Biochemist: A tryptophan in one of the target's loops stands out at this site. The target is a bacterial DUF3330 domain-containing protein, and the binder is an antibody Fv.

Target: MTPRYAILTCPVCWNEIELDDKTITYNFKEYIFTFCSQECYNKFNEEPNYYIEIMLSSINHKCSCGGNCCCNE

Starting Fv: VH: QVQLVESGPEMRKPGESLKISCKTSGYSSSYHFIAWVRQLPGKGLQWMGIIYLRSGEARYHPSVQGHVTMSTDSSLTTAYLQWSSLKASDTGIYYCARANLRQLQSLIMDSWGQGTLVTVSS VL: DIQLTQSPDSLAVSLGERATINCKSSQSLLFRSTKRNYLAWYQHKSGQPPKLLFFWASTRASGVSDRFSGSGSGTDFTLTIDNLQAEDVALYYCQHLKGSPKNFGQGTKLEIK

Folding the sequences together gives this model.
């Protein structure tokens, strides 16, 4: 089973997510997307690639510190 | 190093329009989110909302929803804050800040512009 | 909406002594999944932009003196400034990072006694 990295910011509302057994998730490649509400998940499903791009574009791929590092900060 | 340079001071009358800017420069894959924070006379800091620069999509504090508009330019490096009709109560200092996604968990305002003084009076 | 109340509204502390600023949240800021409290502290000196001091309550931002410390959990948080220096005169704000709107506290004015 390949481990995935949880993104704990909602791609739709950009609010912080508390993971629990009720949290809506969506797996994409090495990531687990999380949502603050059913409403946000429904909006995500209307254009999944758009919201995935918002979050993935925010991740610095130039760092070599394990995929989620801020080497210059 | 990330730098945010805001436009200069503005003086306006009530009912006039205004657009102020926040230009981002320097190295960062985190340029994508810019928050706006204001300080009104005799008040503390107030978070106004946040914009994703690459699409211009924004989220607003309810108290300014419908009163201000956040936008971006075609180069995707400048955030704008705009009023179609200013009120005297809009007088204050307006800061932009970069919100950086830290450890896939939180958007953290870790770099700030110098502020734009907006004065709205008869 | 989460509200933050700081205390005191202002304080004066002698050079070299300790300043203590408290922030109370109307709701817990602890995220059990990450074991972090989603609270930030800022310094705002006259004529300068705000400066991030701490995020996640106790995580020091880059370039912040080790005289500053952030502590607390749940609803009660503290910013402590040891060995107070003249350059520490400023307004200090807490801010929550638990959803929106991301309200600040009302601010605390720190002066030299």
């Amino acid at each position: 089973m390949t481990p995935r990295y949880a993104i704990l910011t909602c791609p739709v509302c950009w609010n912080e997510i508390e993971l629990d057994d009720k949290t809506i998730t969506y797996n994409f490649k090495e990531y687990i997307f999380t949502f603050c509400s059913q409403e946000c998940y429904n909006k995500f499903n209307e254009e999944p690639n758009y919201y995935i791009e918002i979050m993935l574009s925010s991740i610095n791929h130039k760092c070599s510190c394990g995929g989620n590092c801020c080497c210059n900060e | 190093q990330v730098q945010l340079v805001e436009s200069g001071p503005e003086m306006r009358k009530p009912g006039e329009s205004l657009k102020i800017s926040c230009k981002t420069s320097g190295y960062s894959s985190s340029y994508h989110f810019i928050a706006w924070v204001r300080q009104l006379p005799g008040k503390g800091l107030q978070w106004m909302g946040i914009i994703y620069l690459r699409s211009g999509e924004a989220r607003y504090h309810p108290s300014v929803q419908g009163h201000v508009t956040m936008s971006t330019d075609s180069s995707l490096t400048t955030a704008y804050l705009q009023w179609s009709s200013l009120k005297a109560s809009d007088t204050g200092i307006y800061y932009c800040a970069r919100a950086n996604l830290r450890q896939l968990q939180s958007l953290i305002m870790d770099s700030w512009g110098q502020g734009t003084l907006v004065t709205v009076s008869s | 909406d989460i509200q933050l109340t700081q205390s005191p509204d202002s304080l004066a502390v002698s050079l070299g002594e300790r300043a203590t600023i408290n922030c109370k949240s109307s709701q817990s800021l602890l995220f059990r999944s990450t074991k972090r409290n989603y609270l930030a502290w800022y310094q705002h000196k006259s004529g300068q932009p705000p400066k991030l001091l701490f995020f996640w309550a106790s995580t020091r931002a880059s370039g912040v003196s080790d005289r500053f410390s952030g502590s607390g959990s749940g609803t009660d948080f503290t910013l402590t400034i040891d060995n107070l220096q003249a350059e520490d005169v400023a307004l200090y704000y807490c801010q929550h990072l638990k959803g929106s709107p991301k309200n600040f506290g009302q601010g605390t004015k720190l002066e030299i006694k």

Structural biologist: That is Trp14, surrounded by heavy-chain side chains. Numbering is sequential along each chain. Antibody residues carry HC or LC, for heavy or light chain, and all others belong to the target. Every structure and effect here comes from computational prediction, not measurement.

Biochemist: Taking the starting Fv as the current lead, is binding impaired by LC Ser33Asn?

Structural biologist: Yes, it is predicted to be. This CDR-L1 serine hydrogen-bonds to Glu18 through both backbone and side chain. Asparagine keeps a bond to the Leu19 backbone but only rests against Glu18. A new salt bridge from LC Arg32 to Glu18 apparently doesn't compensate.

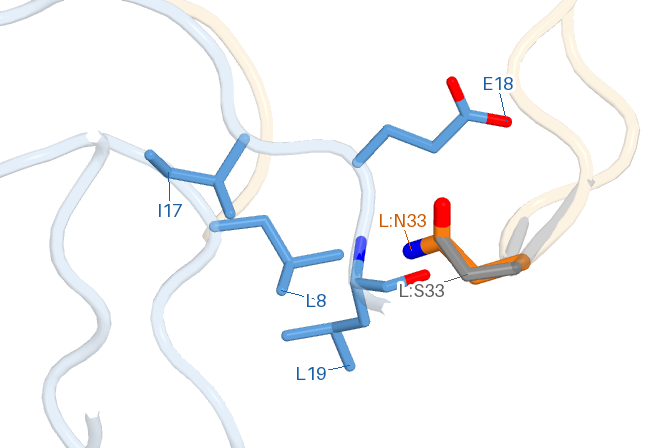
LC Ser33Asn near target Glu18 and Leu19, with the old side chain gray, the new one orange and target residues blue. Only one of the repeated predictions is pictured each time, with dashes for its possible hydrogen bonds; the text counts only contacts that most of the models share.

Biochemist: Is HC Leu107Phe expected to increase affinity?

Structural biologist: No; a decrease is expected. The CDR-H3 leucine only grazes Thr9, Trp14 and Glu16, whereas phenylalanine packs against Thr9 and Trp14. But LC Ser33 loses its hydrogen bonds to Glu18, so the bulky ring may disturb the fit elsewhere.

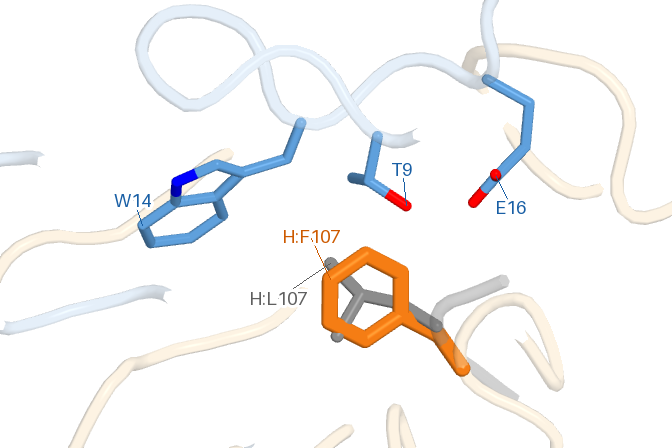
HC Leu107Phe with target Thr9, Trp14 and Glu16.

Biochemist: Does HC Leu104Gln make the antibody bind better?

Structural biologist: No, predicted binding is far worse. This CDR-H3 leucine lies against Ile7 and Ile59 and makes a backbone-to-backbone hydrogen bond with Leu8. The variant has no reliable pose, but a polar amide probably suits those isoleucines poorly.

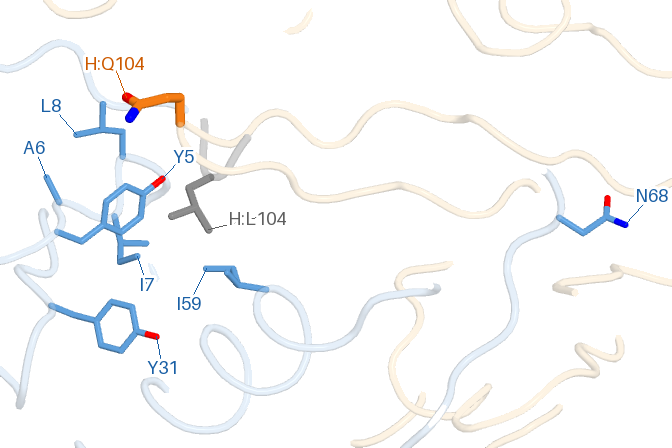
HC Leu104Gln with target Ile7, Leu8 and Ile59.

Biochemist: Before I order HC Ser29Tyr, does it hurt binding?

Structural biologist: No, it's modelled as essentially neutral. Neither side chain makes a lasting target contact from this CDR-H1 position, so the current lead stands.

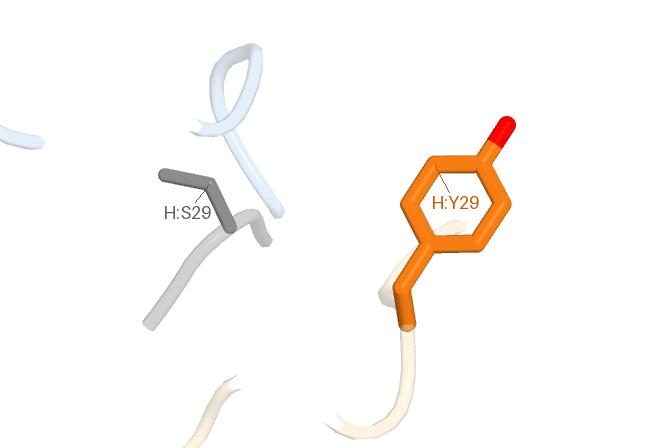
HC Ser29Tyr, with the old binder laid onto the new pose and no target residue near enough to draw.

Biochemist: Is binding impaired by LC Ser100Thr?

Structural biologist: No, it's preserved in the prediction. Threonine retains the hydroxyl and the hydrogen bond from CDR-L3 to Asn15. An added backbone bond to Asn15 brings no clear benefit, so serine stays.

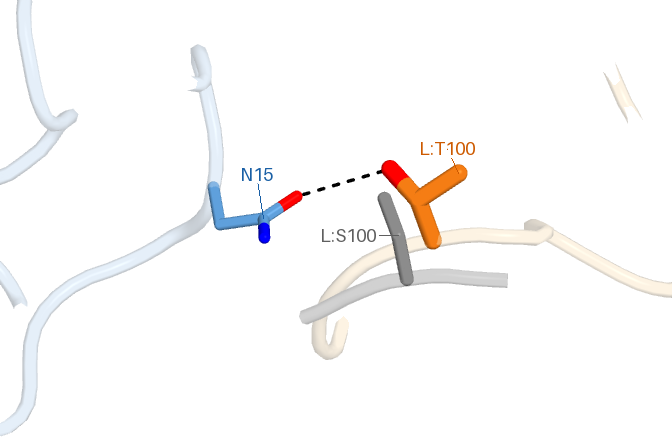
LC Ser100Thr with target Asn15.

Biochemist: Should HC Tyr52Val increase affinity?

Structural biologist: No change is expected. Valine covers Trp14 and Ile54 from CDR-H2, as tyrosine does, which suggests the ring is dispensable. HC Glu57 also gains a salt bridge to Lys43, but the current lead stays.

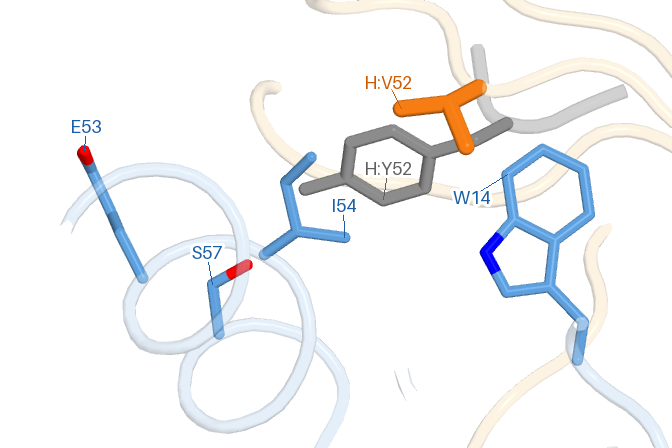
HC Tyr52Val with target Trp14 and Ile54.

Biochemist: Does HC Arg102Leu improve binding?

Structural biologist: No, computed binding stays about the same. Neither arginine nor leucine settles against the target from this CDR-H3 position, so the charge seems to contribute little.

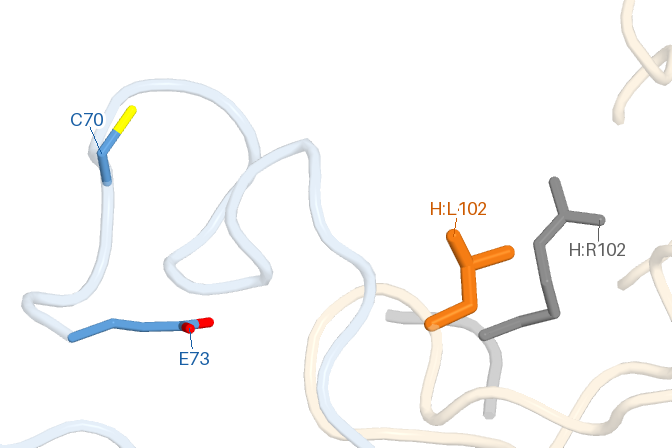
HC Arg102Leu with target Cys70 and Glu73.

Biochemist: Would ordering HC Leu104Pro cost me binding?

Structural biologist: Yes, predicted binding suffers badly, and the pose is too uncertain to read. Proline lacks a backbone NH and constrains the loop, which could break the pairing with Leu8. It also lacks leucine's reach toward Ile7 and Ile59.

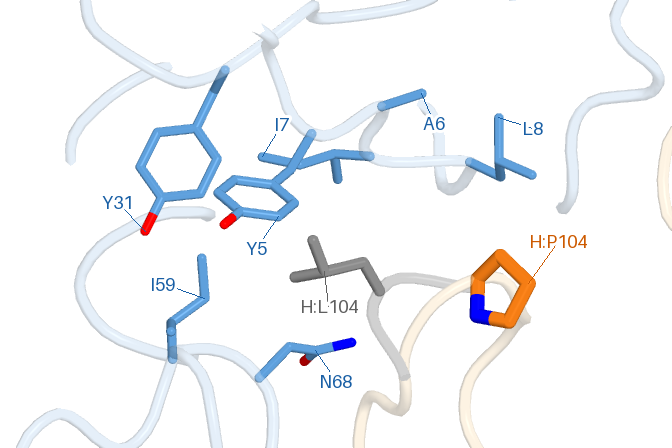
HC Leu104Pro, laid onto the earlier design's pose, with target Ile7, Leu8 and Ile59.

Biochemist: Does HC Ala58Ile impair binding?

Structural biologist: Yes, according to the prediction. Both residues merely brush Trp14 from CDR-H2, and the contacts don't explain the decline.

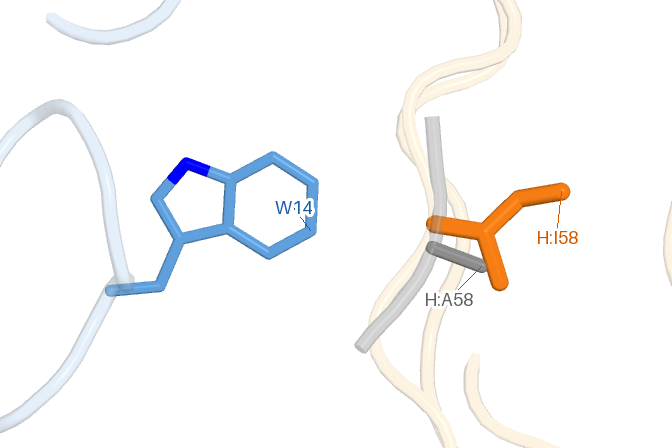
HC Ala58Ile with target Trp14.

Biochemist: Is higher affinity expected from LC Arg32Phe?

Structural biologist: No; the expected affinity is about the same. This CDR-L1 residue holds Glu18 through its backbone, which phenylalanine does equally well. Arginine stays.

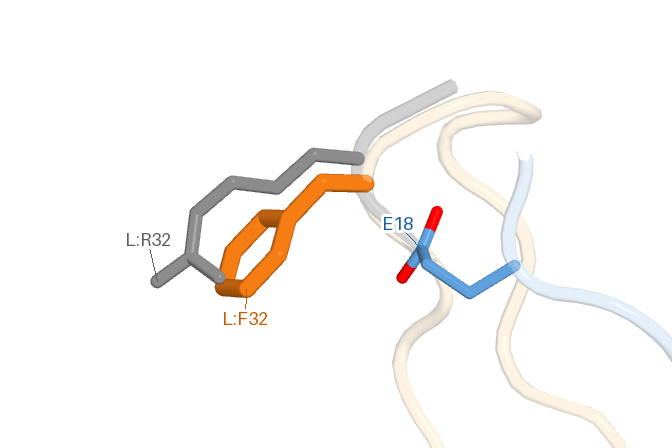
LC Arg32Phe with target Glu18.

Biochemist: Does HC Arg102Tyr make it bind better?

Structural biologist: Yes, predicted binding goes up. Where arginine has no stable partner, tyrosine packs against Asn60 and hydrogen-bonds to it, and neighboring HC Leu101 gains contact with Met55. Since leucine changes little here, a ring with a polar tip seems to offer more than hydrophobicity alone. This variant becomes the current lead.

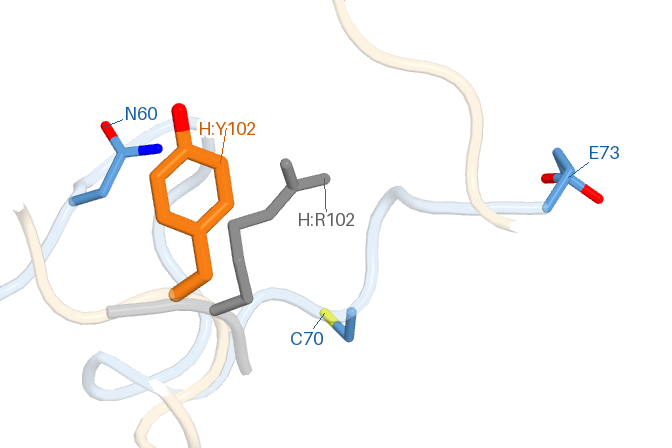
HC Arg102Tyr with target Asn60, Cys70 and Glu73.

Biochemist: If I order HC Phe33Ile on that background, does binding suffer?

Structural biologist: Yes, the predicted loss is large. In the current lead, this CDR-H1 ring spans Trp14, Ile54 and Ser58. Isoleucine hardly reaches Ser58 and loses the other two. It is hydrophobic too, but probably too short and narrow to bridge loop and helix.

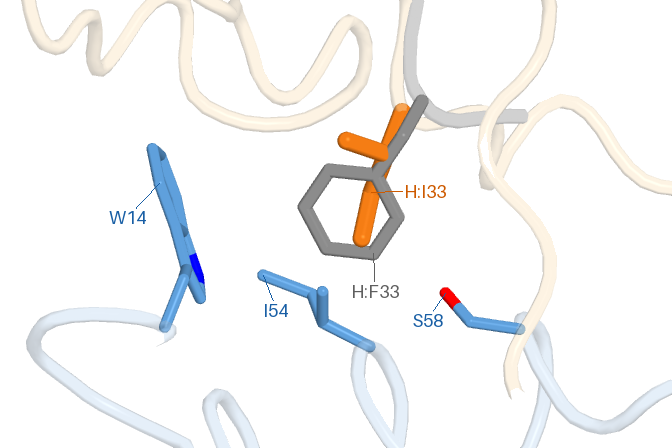
HC Phe33Ile with target Trp14, Ile54 and Ser58.

Biochemist: Is binding impaired by HC Tyr52Asp?

Structural biologist: Yes, modelled binding weakens. Aspartate still touches Trp14 and Ile54, but tyrosine's hydrogen bond to Ser57 disappears, as does the one from HC Ser55 to Tyr50. With valine tolerated in the starting Fv, the likely problem is a charge against a nonpolar patch.

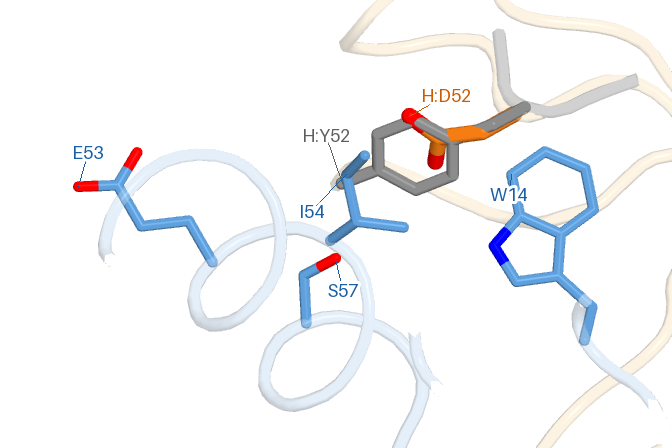
HC Tyr52Asp with target Trp14, Ile54 and Ser57.

Biochemist: Is HC Leu107Ile expected to raise affinity?

Structural biologist: Yes, an increase is expected, and this variant is now the current lead. Isoleucine turns leucine's glancing contacts with Thr9 and Trp14 into packing, although HC Leu101 loses its packing on Ser58 and HC Leu104 on Tyr5. Phenylalanine reaches the same pair yet fares worse, so compact branching may be what fits.

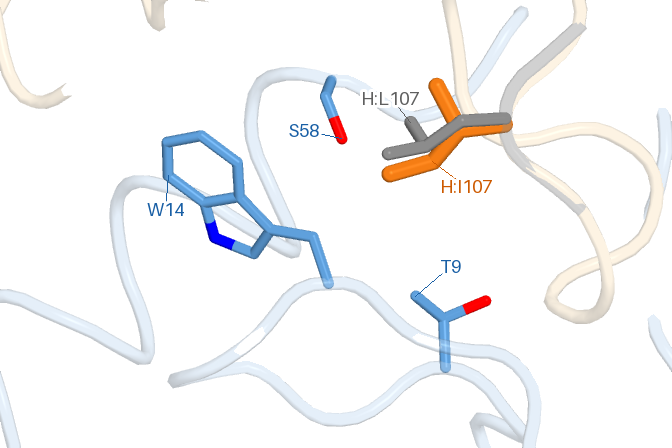
HC Leu107Ile with target Thr9, Trp14 and Ser58.

Biochemist: Does HC Tyr31Ser improve binding?

Structural biologist: No, it stays about level in the prediction. Either residue rests on Ser57 from CDR-H1, and HC Ile107 slips off Trp14 without evident cost. Tyrosine stays.

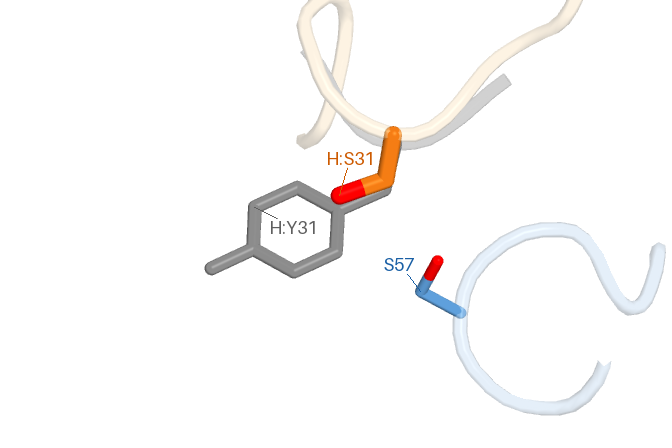
HC Tyr31Ser with target Ser57.

Biochemist: Before HC Tyr102Asp goes on the order sheet, does it hurt?

Structural biologist: Yes, computed binding suffers. Aspartate gives up the packing and hydrogen bond with Asn60, only skimming it and Cys63, probably because it is too short. LC Ser33 also loses its bonds to Glu18.

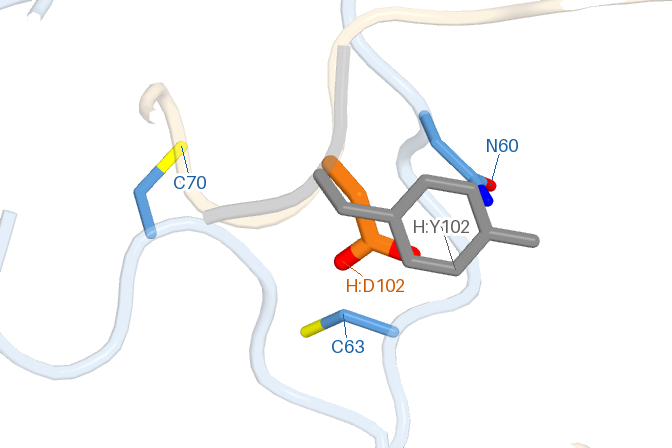
HC Tyr102Asp with target Asn60 and Cys63.

Biochemist: Is binding impaired by HC Asn100Thr?

Structural biologist: Not at all; it's predicted to be enhanced, making this variant the current lead. In CDR-H3, asparagine only packs against Asn60, while threonine also hydrogen-bonds to it. That bond plausibly explains the gain, which comes despite HC Ile107 losing its packing on Trp14.

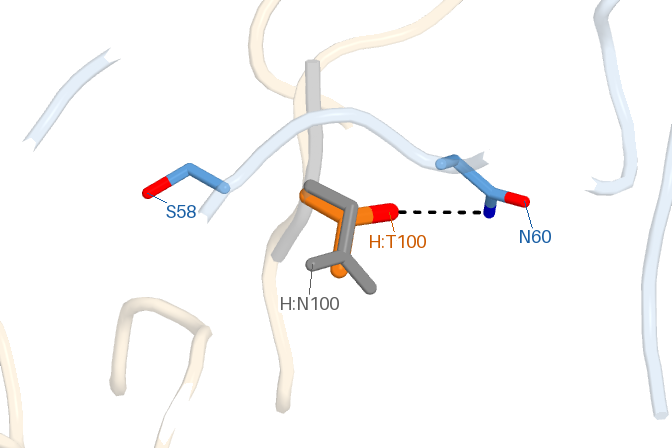
HC Asn100Thr with target Ser58 and Asn60.

Biochemist: Is HC Glu57Asp expected to increase affinity?

Structural biologist: No change is expected. The shorter CDR-H2 acid stops packing on Tyr50 but still hydrogen-bonds to it and contacts Trp14, which seems sufficient. Glutamate stays.

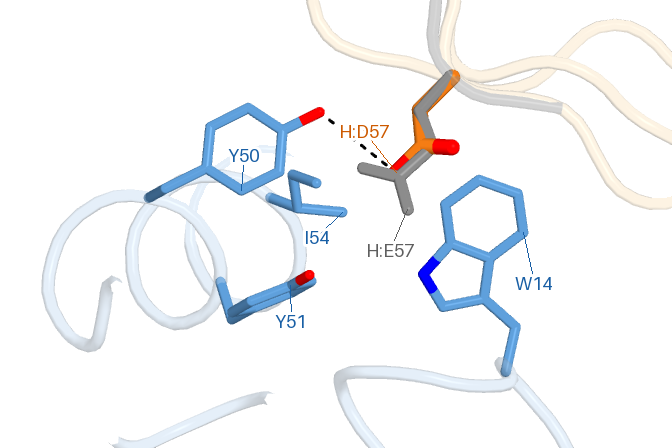
HC Glu57Asp with target Trp14 and Tyr50.

Biochemist: Which design is best overall?

Structural biologist: The one carrying HC Asn100Thr/Arg102Tyr/Leu107Ile, all in CDR-H3. Its interface is confidently modelled, and it is predicted to bind far better than the starting Fv.

Final Fv: VH: QVQLVESGPEMRKPGESLKISCKTSGYSSSYHFIAWVRQLPGKGLQWMGIIYLRSGEARYHPSVQGHVTMSTDSSLTTAYLQWSSLKASDTGIYYCARATLYQLQSIIMDSWGQGTLVTVSS VL: DIQLTQSPDSLAVSLGERATINCKSSQSLLFRSTKRNYLAWYQHKSGQPPKLLFFWASTRASGVSDRFSGSGSGTDFTLTIDNLQAEDVALYYCQHLKGSPKNFGQGTKLEIK

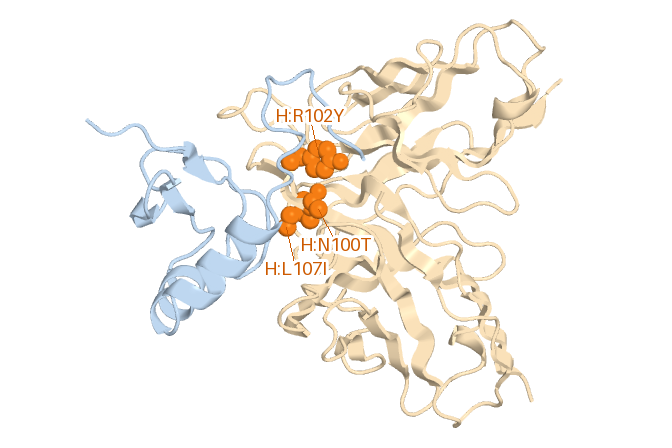
The whole final complex, with the target pale blue, the binder pale orange and side chains that differ from the start as orange spheres.

Biochemist: So what does this target want from a binder?

Structural biologist: The predictions favor two hydrophobic anchors: an aromatic ring at HC 33 across Trp14, Ile54 and Ser58, and leucine at HC 104 against Ile7 and Ile59, its backbone paired with Leu8. Around them, they favor tyrosine or valine at HC 52 and isoleucine at HC 107 against Thr9. Asn60 suits threonine at HC 100 and tyrosine at HC 102; in the final model, the threonine supplies the hydrogen bond and the tyrosine packs. The light chain holds the loop from Asn15 to Leu19, with serine preferred at LC 33 for its bonds to Glu18.

They disfavor glutamine or proline at HC 104, isoleucine at HC 33 or 58, aspartate at HC 52 or 102, phenylalanine at HC 107 and asparagine at LC 33. HC 29, 31 and 57 and LC 32 and 100 tolerate the substitutions tried, with no predicted gain.